# Nanobody variants against the ribonuclease P protein component

The target was the protein component of ribonuclease P from Rhodospirillales.

Target sequence: MAAPDHEVGRLMRRPEFLAVAGTRRKHVAPGLILQVRRHDDKQRPAVGGPPIRFGLTASRKVGNAVVRNRARRRLREAARQLLSTHAAPGHDFVLVARGGTAERPWTDLLGDLTAGLKRLGLWREAEG

Starting nanobody, numbered sequentially along the chain: QVQLVESGGGSVQAGGSLRLSCAASGVTLSNYEAGWFRQAPGKQREFVAAISRSGSSTYYADSVKGRFTITRDNAKNTMYLQMDSLKPEDTAVYYCNAFLTVDGVNYFLYWGQGTQVTVSS

The predicted pose of the binder on its target:
């Protein structure tokens, strides 16, 4: 069976970020921390809502504003490349920047996200 | 030795009310944001409510907005969750916590052991 691409939305509201972090489901990798929350039956995306959403965070421990903006941009691009095709639908994710996120080799950063999805049991193979 | 201890849980009929308390010791709660989470059997832990250090800002999950009210009394080192118009879906173990948010990153530092809330129809 082909694994269809899924619409990917964004987390924007503080309660959404708190909900994801509070599940305590996460994977820690050198380039990011991947946190996840499964949608409830009563919170399943409505018709027309995105089955996958993600948020980005970077604290001052990551670096100055330039470093944090670079880290966020890199995590956003990694999410854009991988989540639509490879993330299990029905989940919210938060990608948390680490001290190394801004400078980690790109293929390693993509590998970190891939490993996080696989470790959490949420990786879907692309259709061949 | 930081402790957060929840109390006030119990059984009520649908439509009823309960007030949960979370008393802190070994830590000055006013230095932290505070929150409530809940977990029903077979479900993941769910965000319920959070309150800023001063109490000036509150946040609620959509499923409880308008029915639940989080408050804090920093002089008593305690926070509260008033739960009104309770539904069977609110049945869960309720956990309080103390946390910090730094540049949008949440650090959940201390958790209570939980108090059971059961709402029968």
């Amino acid at each position: 069976m082909a694994a269809p691409d899924h619409e990917v939305g964004r987390l924007m509201r503080r309660p959404e970020f708190l909900a994801v972090a509070g599940t305590r489901r996460k994977h820690v990798a050198p380039g990011l921390i991947l946190q996840v929350r499964r949608h409830d039956d009563k919170q399943r995306p409505a018709v027309g809502g995105p089955p996958i959403r993600f948020g980005l965070t970077a604290s001052r421990k990551v670096g100055n504003a330039v470093v944090r903006n670079r880290a966020r941009r890199r995590l956003r691009e990694a999410a854009r490349q991988l989540l639509s095709t490879h993330a299990a639908p029905g989940h919210d994710f938060v990608l948390v920047a680490r001290g190394g996120t801004a400078e980690r080799p790109w293929t390693d950063l993509l590998g970190d996200l891939t490993a996080g999805l696989k470790r959490l049991g949420l990786w879907r193979e692309a259709e061949g | 030795q930081v402790q957060l201890v929840e109390s006030g849980g119990g059984s009520v009929q649908a439509g009823g009310s309960l007030r949960l308390s979370c008393a802190a010791s070994g830590v000055t709660l006013s230095n932290y944001e505070a929150g409530w989470f809940r977990q029903a059997p077979g479900k993941q832990r769910e965000f319920v409510a959070a309150i800023s250090r001063s109490g000036s800002s509150t946040y609620y999950a959509d499923s409880v907005k308008g029915r639940f009210t989080i408050t804090r009394d920093n002089a008593k080192n305690t926070m509260y969750l008033q739960m009104d118009s309770l539904k069977p879906e609110d049945t869960a173990v309720y956990y309080c916590n103390a946390f910090l948010t730094v540049d949008g990153v949440n650090y959940f530092l201390y958790w209570g052991q939980g108090t059971q809330v059961t709402v029968s129809s």

All structures and effects on binding described here were computed, and none was measured experimentally.

## 1. V102F

V102F gave a large predicted loss relative to the starting design. Binder V102, in CDR3, had only grazed target S59, and the variant could not be placed reliably on the target. So faint an original contact did not explain the loss.

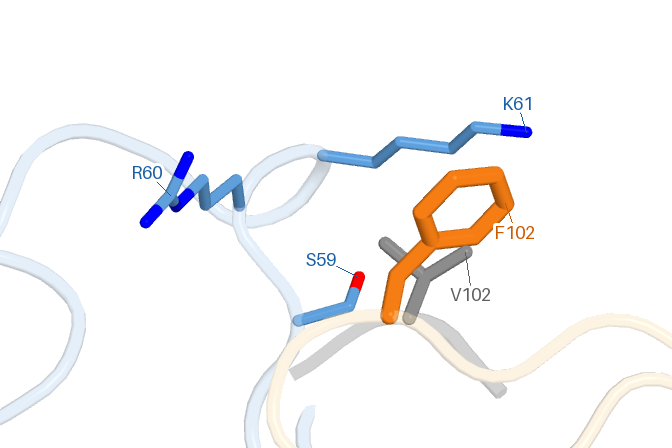
V102F near target S59, R60 and K61, with the old side chain in gray, the new one in orange and target residues in blue. The close-ups each come from a single predicted structure, whose polar contacts are dashed; a bond that most other predictions lack is treated as absent in the text.

## 2. F99Y

F99Y was predicted to bind far worse. F99, in CDR3, had rested against target L18, whereas the variant had no dependable binding mode. The added hydroxyl may have been poorly accommodated in this nonpolar contact.

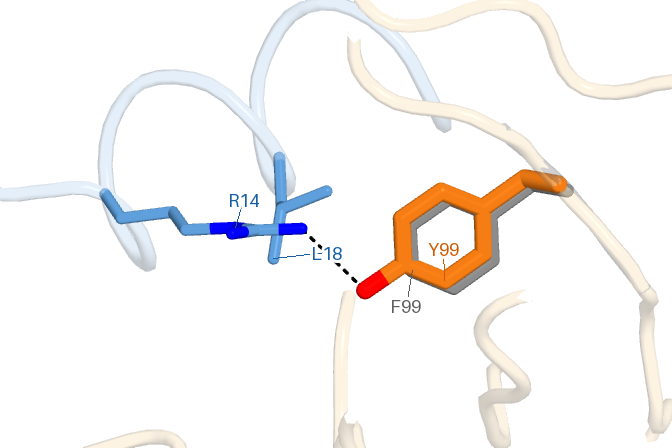
F99Y with target R14 and L18.

## 3. Y107F

Y107F left the ranking essentially unchanged and was not kept. The CDR3 tyrosine had brushed target S59 and K61, and the phenylalanine made no persistent contact, suggesting that the hydroxyl contributed little at this stage.

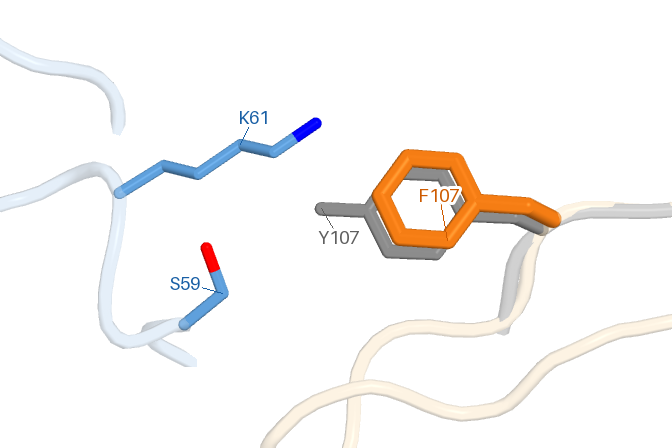
Y107F beside target S59 and K61.

## 4. D103K

D103K ranked far worse. In CDR3, D103 had lain against target S59 and R60, forming both a salt bridge and a hydrogen bond to the backbone of R60. The variant's placement was uncertain, plausibly because lysine replaced charge attraction with repulsion on an arginine-rich surface.

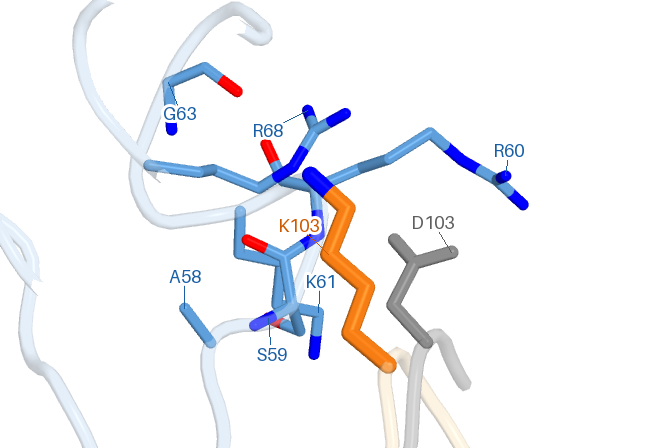
D103K overlaid on the earlier pose, near target S59, R60, K61 and R68.

## 5. A34V+S56G+V102I

A34V+S56G+V102I produced a predicted loss. Neither A34 in CDR1 nor S56 in CDR2 had touched the target consistently, and V102 had barely reached target S59. No reliable complex emerged, and these contacts did not identify the mutation responsible.

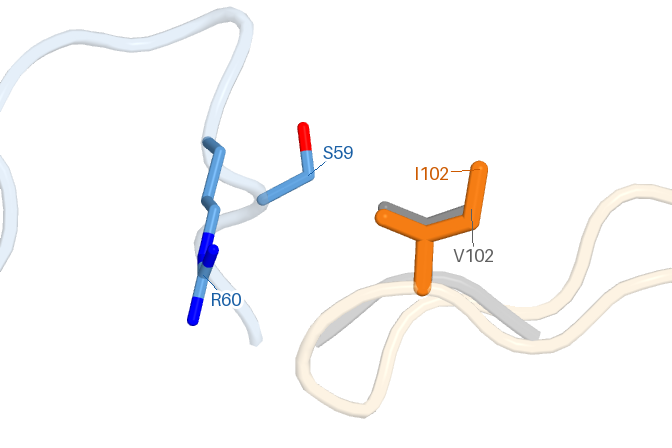
V102I beside target S59 and R60.

## 6. N106F

N106F brought a large predicted gain and became the current lead. The CDR3 asparagine had contacted only target L18, while phenylalanine reached R14, F17 and L18. The ring probably covered this helical patch more fully, matching its nonpolar side chains better than a small polar amide could.

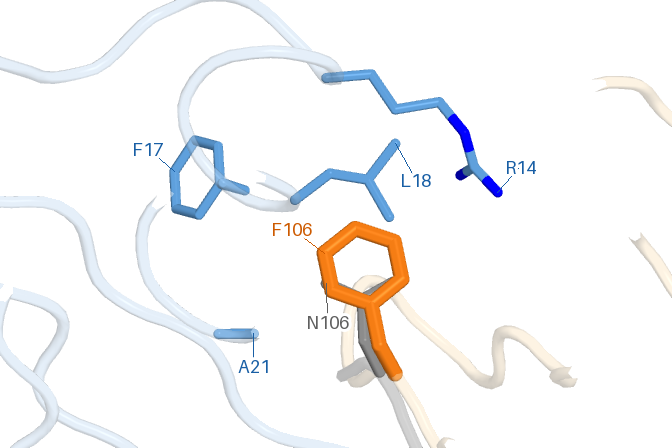
N106F among target R14, F17, L18 and A21.

## 7. F99W+F106L+Y107F

F99W+F106L+Y107F ranked far below the current lead. Binder F99 and F106 had both engaged target L18, with F106 also covering R14 and F17, while Y107 had skimmed K61. The variant lacked a credible pose. Enlarging one ring and removing its neighbor may have spoiled the fit around L18, although the effects were not separated.

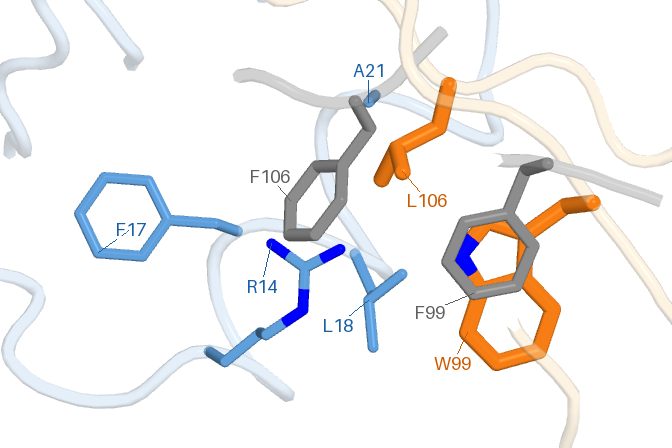
F106L and F99W with target R14, F17, L18 and A21.

## 8. Y59D+V105Y

Y59D+V105Y was predicted to bind better and became the current lead. In CDR2, D59 retained the tyrosine's contacts with target R14 and P15, added L18 and formed a salt bridge with R14. In CDR3, V105 had by then only grazed target T57 and S59, whereas Y105 lay against V96 on a target strand. Binder T101 stopped packing against R14. Charge pairing and greater nonpolar coverage could each have contributed.

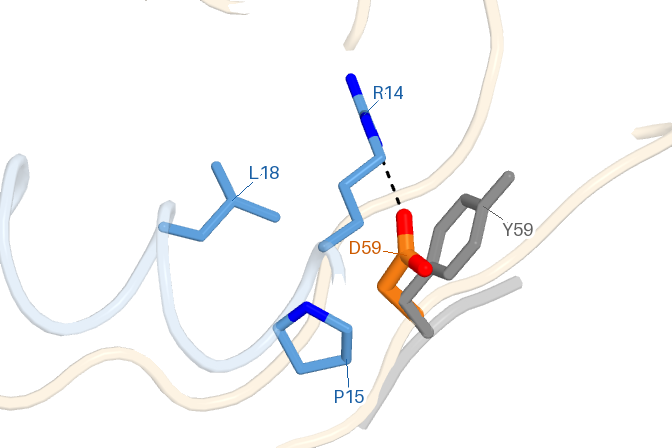
Y59D with target R14, P15 and L18.

## 9. D59T+D103S+F106S

A large predicted loss followed D59T+D103S+F106S. The mutations removed the acids paired with target R14 and R60, along with the ring covering R14, F17, L18 and A21. No trustworthy pose was found, and any of the three changes might have been responsible.

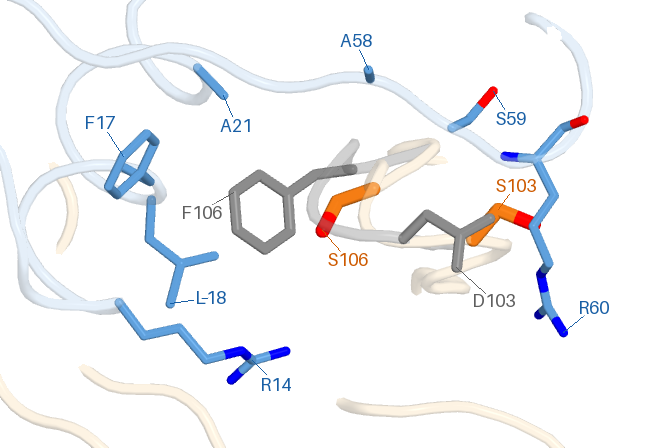
D103S and F106S overlaid on the earlier pose, near target R14, F17, L18, S59 and R60.

## 10. E33Y+V102F+G104N

E33Y+V102F+G104N ranked better and replaced the current lead. In CDR1, Y33 gave up the glutamate's salt bridge and only brushed target R14. F102 lay against target S59, R60 and R68, where valine had just grazed S59. In CDR3, G104 had scarcely touched target T57, but N104 hydrogen-bonded to R14, contacted F17 and made a backbone hydrogen bond to T57.

Binder D103 also shifted, losing its packing against target S59 and R60 and its hydrogen bond to the R60 backbone. It gained a backbone hydrogen bond to R14, a hydrogen bond to T57 and a salt bridge with R72. Since V102F alone had ranked far worse in the starting design, its accommodation here probably depended on the surrounding mutations.

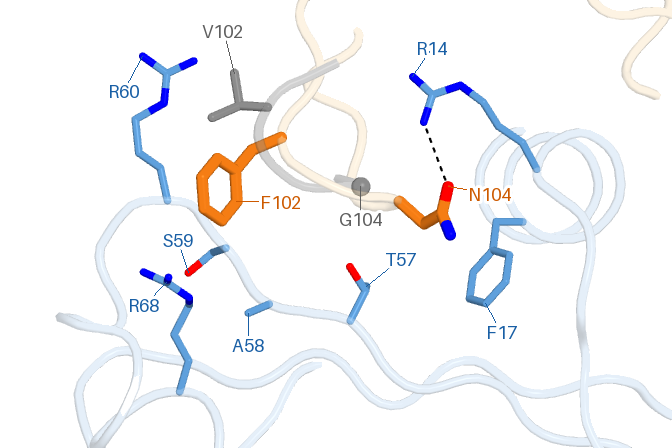
V102F and G104N with target R14, F17, T57, S59, R60 and R68.

## 11. F102I+N104G+F106N

F102I+N104G+F106N was predicted to bind far worse. It eliminated the ring beside target S59, R60 and R68, the amide bonded to R14, and the ring over F17 and L18. The binding mode became uncertain, probably because CDR3 lost several supports at once.

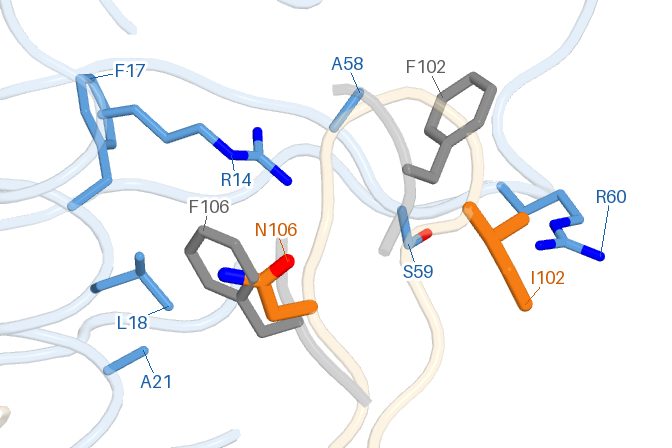
F102I and F106N overlaid on the earlier pose, near target R14, F17, L18, S59 and R60.

## 12. F106G+F108Y

With F106G+F108Y, the ranking fell sharply. Binder F106 had covered target R14, F17, L18 and A21, and F108, also in CDR3, had rested on A21 and G22. The variant could not be positioned with confidence. Losing the F106 ring was a plausible cause, but the effect of the hydroxyl at 108 was not isolated.

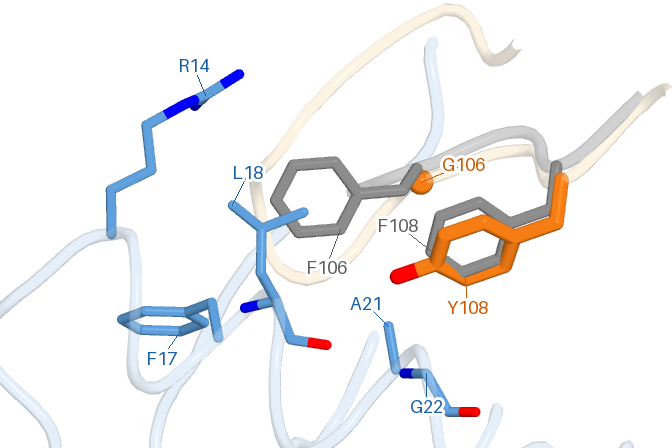
F108Y and F106G overlaid on the earlier pose, with target R14, F17, L18, A21 and G22.

## 13. N104G

The reversion N104G caused a large predicted loss. Glycine kept only a faint contact with target T57, losing the hydrogen bonds to R14 and T57 and the contact with F17. Binder D103 returned to target S59 and R60, F102 lost its packing against both, and T101 lost its hydrogen bond to R14. N104 therefore appeared to organize the loop in the current lead as well as making contacts of its own.

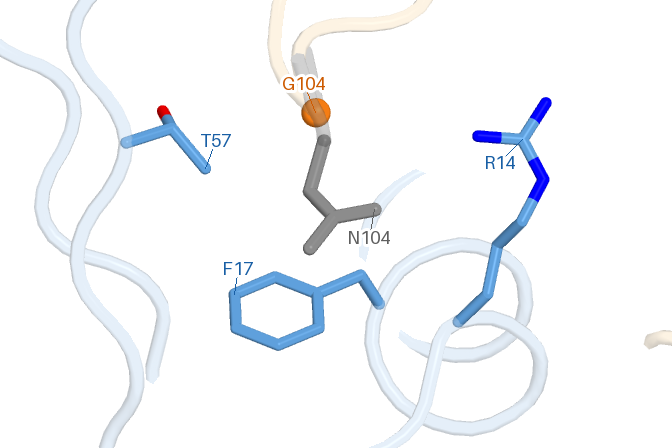
N104G with target R14, F17 and T57.

## 14. D59N

D59N ranked far worse. Binder D59 had touched target R14, P15 and L18 and formed a salt bridge with R14, while the variant had no well-defined pose. Asparagine is similar in size but neutral, which pointed to the charge as important in this design, where the E33 salt bridge to R14 was already gone.

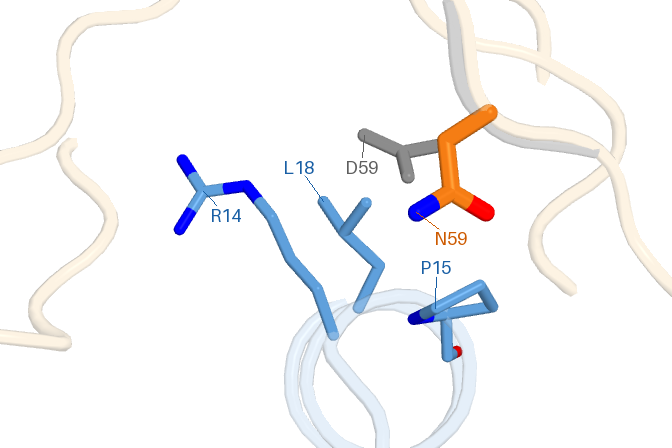
D59N overlaid on the earlier pose, near target R14, P15 and L18.

## 15. F106S

F106S was predicted to bind much worse. With the ring no longer covering target R14, F17, L18 and A21, no reliable complex was obtained. Serine was presumably too small and polar for this patch, consistent with the earlier gain from N106F.

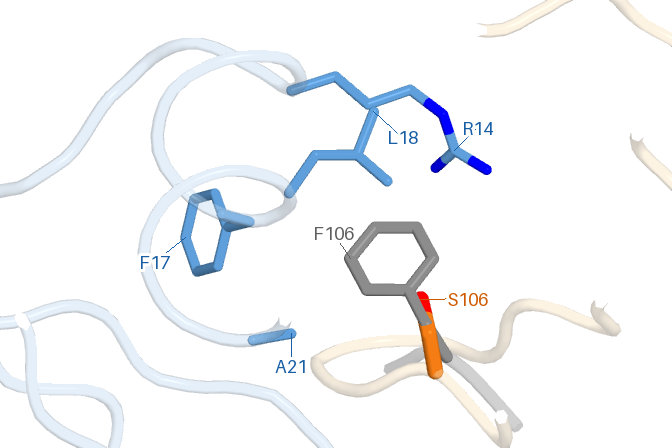
F106S overlaid on the earlier pose, among target R14, F17, L18 and A21.

## 16. F108G

F108G resulted in a large predicted loss. Binder F108 had lain over target A21 and G22, and the variant's placement was unresolved. These small residues leave the helix surface exposed to a flat ring, so glycine probably removed a close contact and may also have loosened the loop.

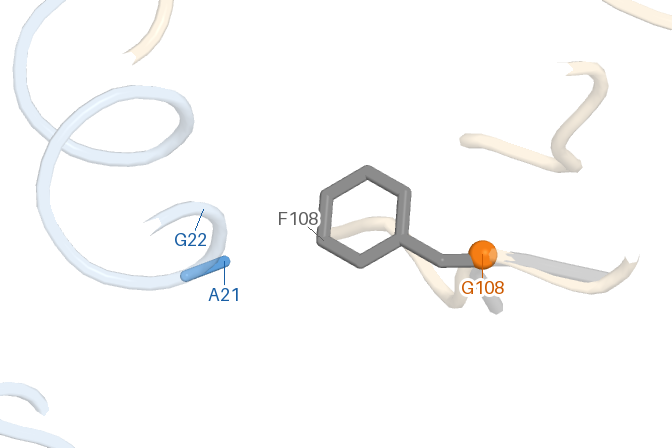
F108G overlaid on the earlier pose, beside target A21 and G22.

## Final design and target preferences

The best design was variant 10, which carried E33Y+Y59D+V102F+G104N+V105Y+N106F. It ranked far better than the start, and its interface was predicted with confidence.

Final sequence: QVQLVESGGGSVQAGGSLRLSCAASGVTLSNYYAGWFRQAPGKQREFVAAISRSGSSTDYADSVKGRFTITRDNAKNTMYLQMDSLKPEDTAVYYCNAFLTFDNYFYFLYWGQGTQVTVSS

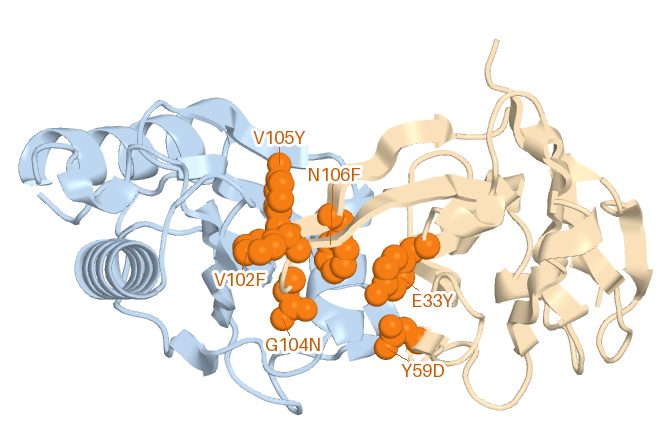
The final complex, with the target in pale blue, the binder in pale orange and side chains differing from the start as orange spheres.

The predictions favored phenylalanines at binder positions 99, 106 and 108, covering the target helix from R14 to G22. Framework F37 and F47 extended this coverage but were never varied. Around target R14, they favored an acid at binder 59 and an asparagine at 104, whose hydrogen bonds also reached target T57. Binder D103 supplied a further acid, paired with target R72. Binder F102, against target S59, R60 and R68, and Y105, against I33, S59 and V96, completed the aromatic contacts, although neither was shown to help on its own.

The predictions disfavored a positive charge at binder 103, a neutral amide at 59, glycine at 104 or 108, a small polar residue at 106, and a hydroxyl on the ring at 99. Overall, they favored a binder that covered the nonpolar helix face with rings and met the neighboring arginines with acids and hydrogen-bonding groups.